# Side-chain chemistry of a minibinder against a Vibrio DUF4174 protein

The site on the DUF4174 domain-containing protein of Vibrio inusitatus posed a problem of mixed chemistry. Tryptophan, methionine and proline offered surface to bury, but lay among amides and charged groups that are costly to remove from water. All structures and outcomes described here were computed, not measured.

Target: MASMKNGKEINSLSDFKWNYRVILINQLHSDIDFQNVLNTMSSEISERHIAWFLLTEGDVISNLNVRLSNDIQLQMQNTTASSNVVLIGKDGGIKMKLDELDLPAIFREIDSMPMRQAEMNNQLL

Starting 83-residue minibinder: SSRRRLRRILRAFRRLKRAKGLSLREKVRIVKSIQEAFYLLIEDVWKGEASKEEKKRLYKGWSAFMKFKRRLEKDNGIPFIAV

Initially, the binder's second helix lay against target W18, N19, P114 and M115, while its third reached N19 and L124. Each step edited the incumbent, the best design up to that point.

## The surface around W18 and M115

In step 1, Y39->R underperformed the starting design in silico by a wide margin, leaving no reliable pose. The tyrosine, on the second helix, had packed against both W18 and M115 of the target. A flexible, charged arginine was probably a poor substitute for a ring between these nonpolar groups.

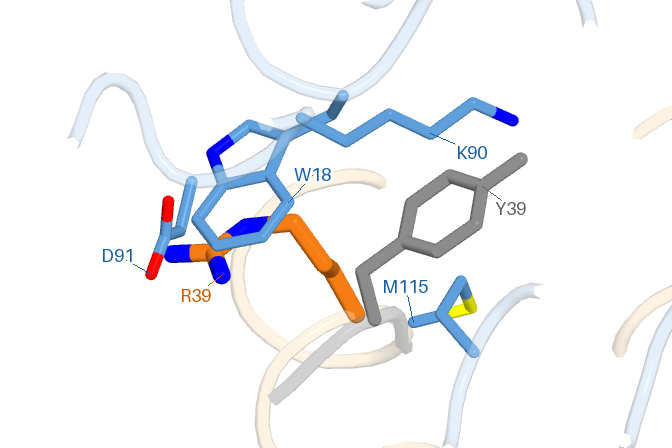
Y39->R overlaid on the earlier pose near target W18, K90, D91 and M115, with the old side chain gray, the new one orange and target residues blue. Throughout, dashed lines are the polar contacts of just the one model drawn; the description keeps to bonds found in a majority of the models.

Step 2 paired L40->K with Y59->L and outperformed the incumbent in silico, so both edits were carried forward. Position 40 gave up its packing on target W18. On the third helix, leucine settled against target N121 and N122, where tyrosine had only grazed N122. That closer fit may have explained the gain, although neither edit was tested alone.

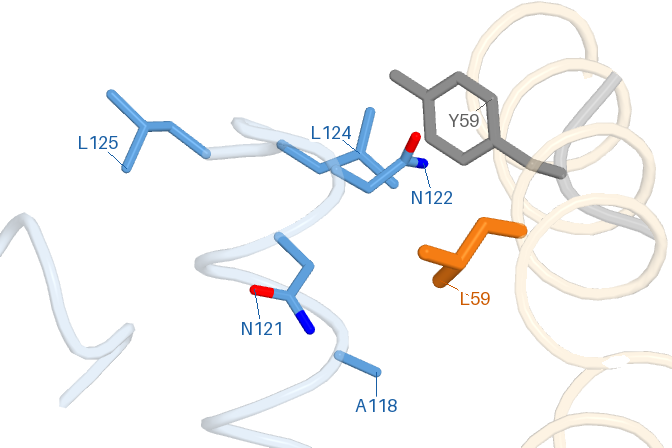
Y59->L near target A118, N121, N122, L124 and L125.

Step 3 combined K40->L, I42->F, E43->V and R57->K, and underperformed badly. No dependable pose emerged. Binder I42 had packed on target M115 and E43 on P114, whereas K40 and R57 had lacked steady partners. Altered shape at 42 or 43 was a plausible but unproven cause.

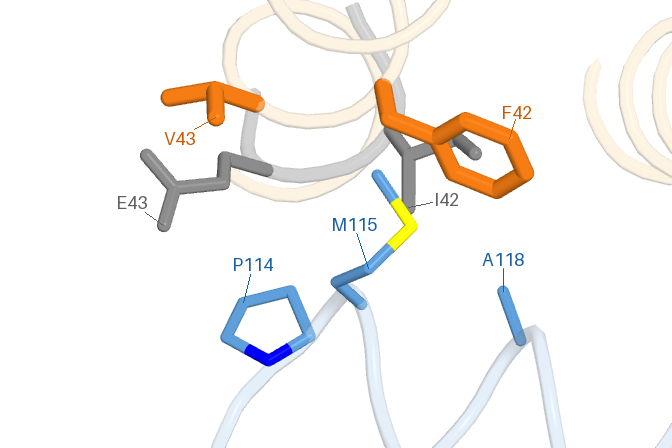
I42->F and E43->V beside target P114, M115 and A118.

The edits of step 4, E43->N and A82->Y, performed on a par with the incumbent and were not retained. Asparagine preserved the packing on target P114 and removed a negative charge near target D91, with no net benefit. In the binder's terminal loop, tyrosine lost alanine's faint contact with target K8 and I10.

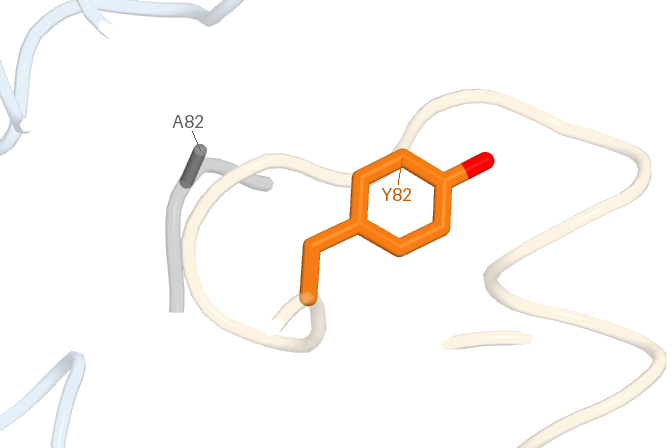
A82->Y, with the old binder overlaid on the new pose and no target residue close enough to draw.

With K32->M, I42->A, W62->R and A82->R, step 5 greatly underperformed, and the binder could not be placed with confidence. Binder I42 and W62 had both packed on target M115, while K32 and A82 had made only marginal contacts. Shrinking one of the methionine's partners and charging the other may have undone that nonpolar patch.

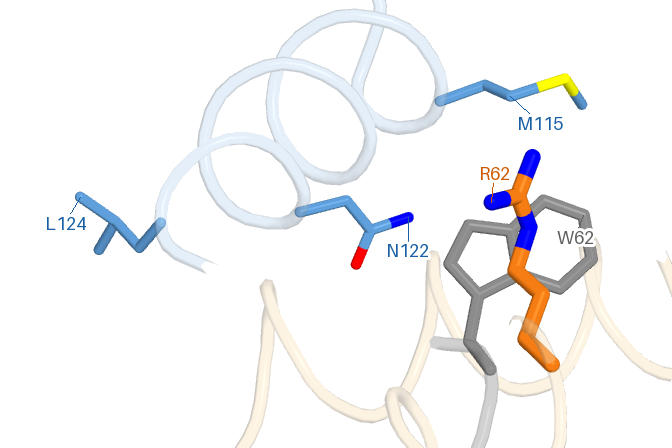
W62->R near target M115, N122 and L124.

In step 6, E36->L alone underperformed severely and yielded no credible complex. The binder's glutamate had packed on target W18, presumably through its methylene groups. Leucine might have seemed a natural partner for an indole, but its branched shape or lack of a polar tip apparently suited this position poorly.

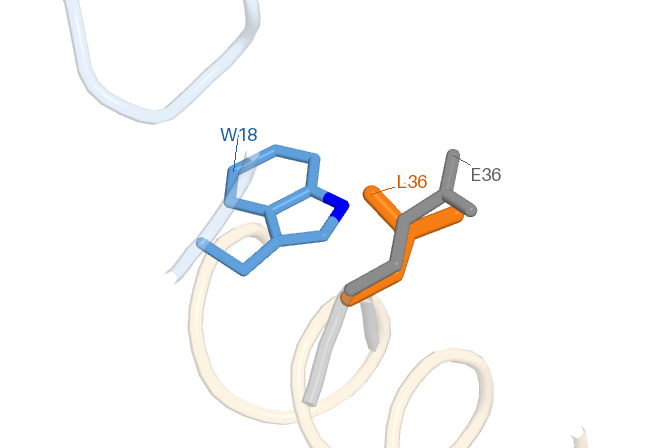
E36->L beside target W18.

## The face opposite P114

Step 7, W46->A, underperformed the incumbent by far, with no trustworthy pose. The tryptophan, further along the binder's second helix, had covered target P114 and A118. A methyl group could replace little of that surface, on which this particular arrangement seemed to depend.

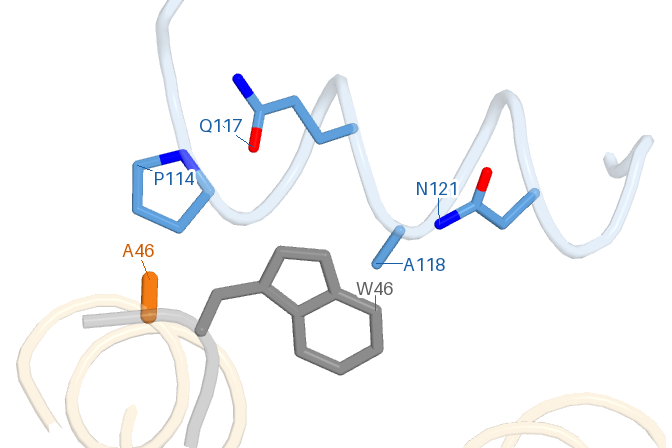
W46->A overlaid on the earlier pose near target P114, Q117, A118 and N121.

Step 8 introduced E36->D, Y39->R, L59->N and E73->R, and underperformed heavily. The pose was again uncertain. The edits disturbed the binder's packing on target W18, K90, D91, M115, N121 and N122, and a slight contact between binder E73 and target N19. Y39->R had been damaging alone, so little could be inferred about the others.

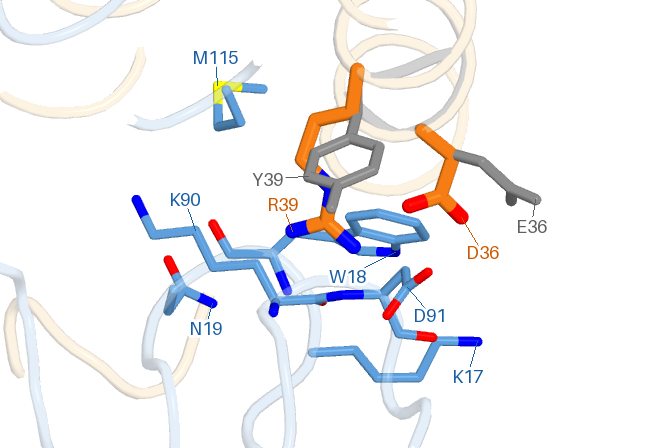
Y39->R and E36->D overlaid on the earlier pose near target W18, N19, K90, D91 and M115.

E43->L, in step 9, underperformed in silico. Leucine removed the like-charge pairing with target D91 but packed on M115 instead of P114, and binder K47 also lost P114. Binder Q35 gained a hydrogen bond to target N19 and W62 gained packing on N122, which evidently did not compensate.

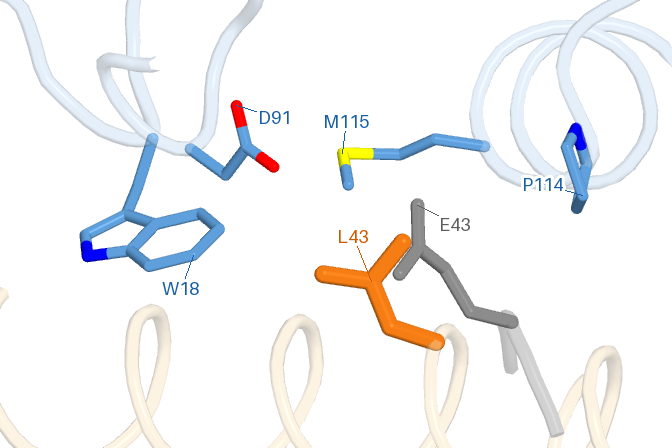
E43->L among target W18, D91, P114 and M115.

Step 10 brought together E36->R, I42->L, E43->R and R70->A, and underperformed drastically, without a convincing pose. The first three positions had packed on target W18, M115 and P114 respectively, while R70 had brushed L124 and L125. Reversing two charges at the interface may have been responsible, but the edits could not be separated.

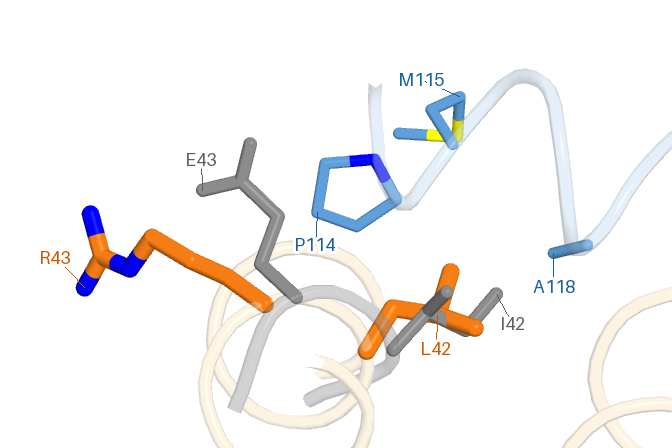
I42->L and E43->R near target P114, M115 and A118.

## The contacts around N19

In step 11, K69->M outperformed in silico by a wide margin and became the incumbent. The lysine, on the third helix, had hydrogen-bonded to target N19, which methionine scarcely touched. Binder Q35 now bonded to N19, and W46 gained packing on target N121. A neutral side chain may have freed N19 for another partner while avoiding the cost of partly burying a charge.

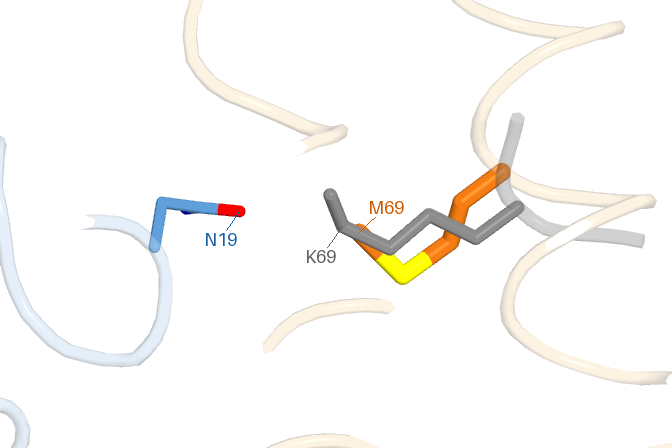
K69->M beside target N19.

Step 12, Q35->N, underperformed the new incumbent. The shorter amide still packed on target W18 but hydrogen-bonded to its backbone instead of to N19, and the pose shifted. Binder K40 reached W18 and A82 formed a backbone hydrogen bond with target K8. Perhaps outweighing these gains, binder R25 approached the like-charged K8, while Y39 and W46 lost packing on target D91 and Q117 respectively.

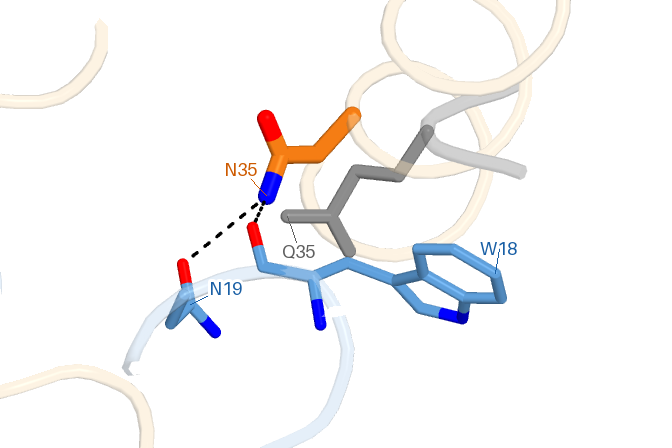
Q35->N beside target W18 and N19.

E43->L and I81->F, in step 13, underperformed greatly and gave no reliable placement. Binder E43 had packed on target P114, and loop residue I81 had only skimmed N19. The leucine had already been unfavorable in an earlier background, and the bulkier ring may have added to the penalty.

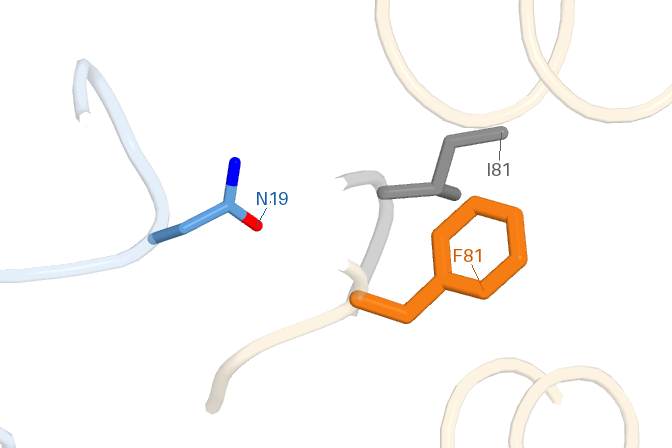
I81->F near target N19.

Step 14 made E36->Q and I42->M, and underperformed sharply. The pose became uncertain even though both edits were conservative. Either the binder's carboxylate beside target W18 or its branched isoleucine against M115 may have mattered more than simple packing suggested.

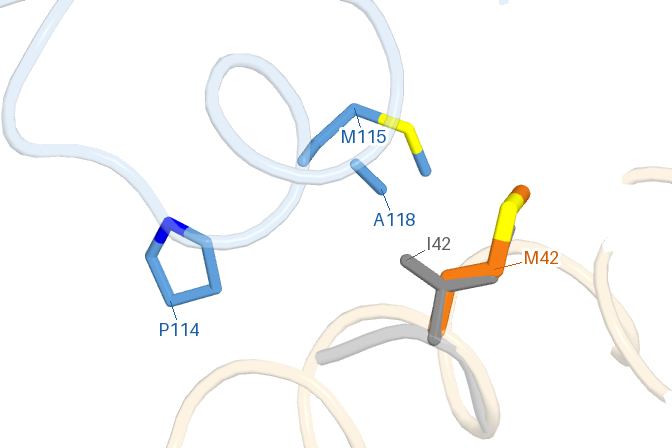
I42->M overlaid on the earlier pose near target P114, M115 and A118.

## The target's terminal helix and tail

Step 15 combined Q35->N, W46->A, W62->F and F68->Y, and outperformed the incumbent in silico. All were carried forward. In a shifted pose, binder N35 hydrogen-bonded to both target N19 and the W18 backbone, and Y39 gained hydrogen bonds to target K90 and E119. Binder A46 kept only P114, F62 kept A118 and E119, I42 left M115, and Y68 had no steady partner.

Q35->N and W46->A had each underperformed alone, so their effects depended on context. Reducing both tryptophans may have let the helices settle differently, though no single edit could be credited.

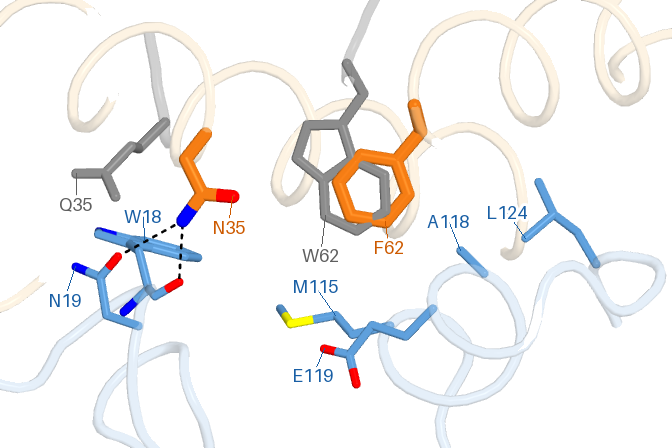
W62->F and Q35->N with target W18, N19, M115, A118, E119 and L124.

F80->A, in step 16, underperformed by a large margin. Neither side chain at this binder loop position touched the target steadily, so the contacts did not explain the result. The ring may have supported the binder's own fold.

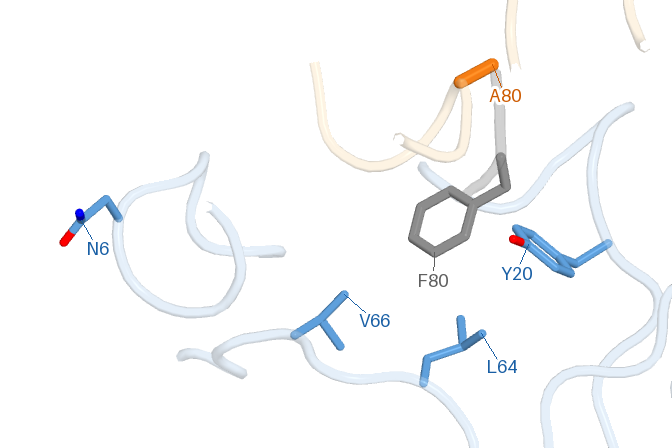
F80->A with target N6, Y20, L64 and V66.

In step 17, E36->L, E43->S, K55->E and L59->A together underperformed substantially. Binder L36 still packed on target W18, but position 43 lost M115, 55 lost L124, and 59 lost A118 and L124, barely reaching N122. Binder S63 gained packing on N122, apparently too little to replace so much nonpolar contact.

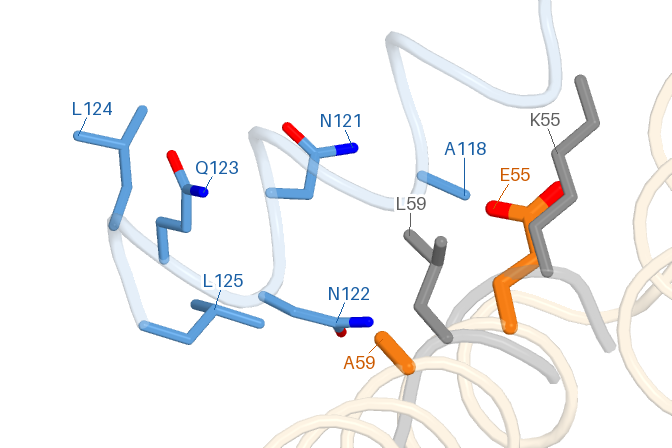
L59->A and K55->E near target A118, N122 and L124.

Step 18 applied Y39->F, K40->R, E43->Q and F80->L, and performed level with the incumbent, which stayed in place. Phenylalanine retained target W18, K90 and M115 but lacked the hydroxyl that had bonded to K90 and E119. Binder R40 loosened from W18, Q43 moved from M115 to P114, and L80 remained without a steady partner. New packing by binder K32 and N35 on W18, and by I42 on M115, may have offset the losses.

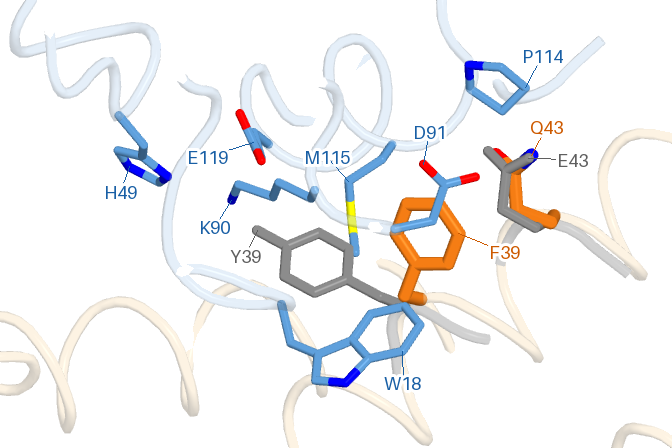
Y39->F and E43->Q near target W18, K90, D91, P114, M115 and E119.

Step 19, A46->L, underperformed markedly and left no well-defined pose. The binder's alanine had packed on target P114. Since tryptophan had fitted here earlier, size alone was an incomplete explanation, but the shifted pose may have left no room for a branched side chain.

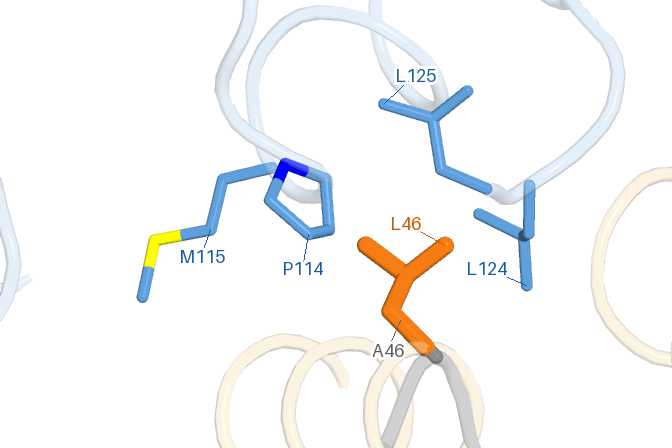
A46->L overlaid on the earlier pose near target P114, M115, L124 and L125.

## What the target asked of a binder

The best design overall came from step 15 and carried Q35->N, L40->K, W46->A, Y59->L, W62->F, F68->Y and K69->M. It far outperformed the starting design in silico, with a confidently predicted interface.

Final design: SSRRRLRRILRAFRRLKRAKGLSLREKVRIVKSINEAFYKLIEDVAKGEASKEEKKRLLKGFSAFMKYMRRLEKDNGIPFIAV

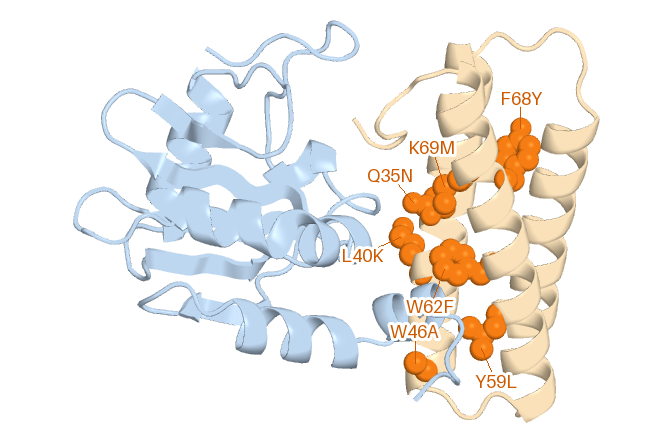
The whole final complex, with the target pale blue, the binder pale orange and side chains that differ from the start as orange spheres.

The predictions favored an aromatic ring at binder position 39, spanning target W18 and M115, with the hydroxyl possibly dispensable. Around W18 and N19, they favored glutamate at 36, an amide at 35 and methionine over lysine at 69. Along the target's terminal helix and tail, the favored set was I42, K55, L59 and F62, though these were edited only in combinations. Position 43 appeared to suit glutamate or a polar amide.

Positions 35 and 46 had to match the pose: glutamine and tryptophan were preferred in the earlier arrangement, while asparagine and alanine served in the later one. The predictions disfavored arginine at 39, leucine at 36 or 43, leucine at 46 in the later pose, and truncating F80 to alanine, even though that residue made no steady contact with the target.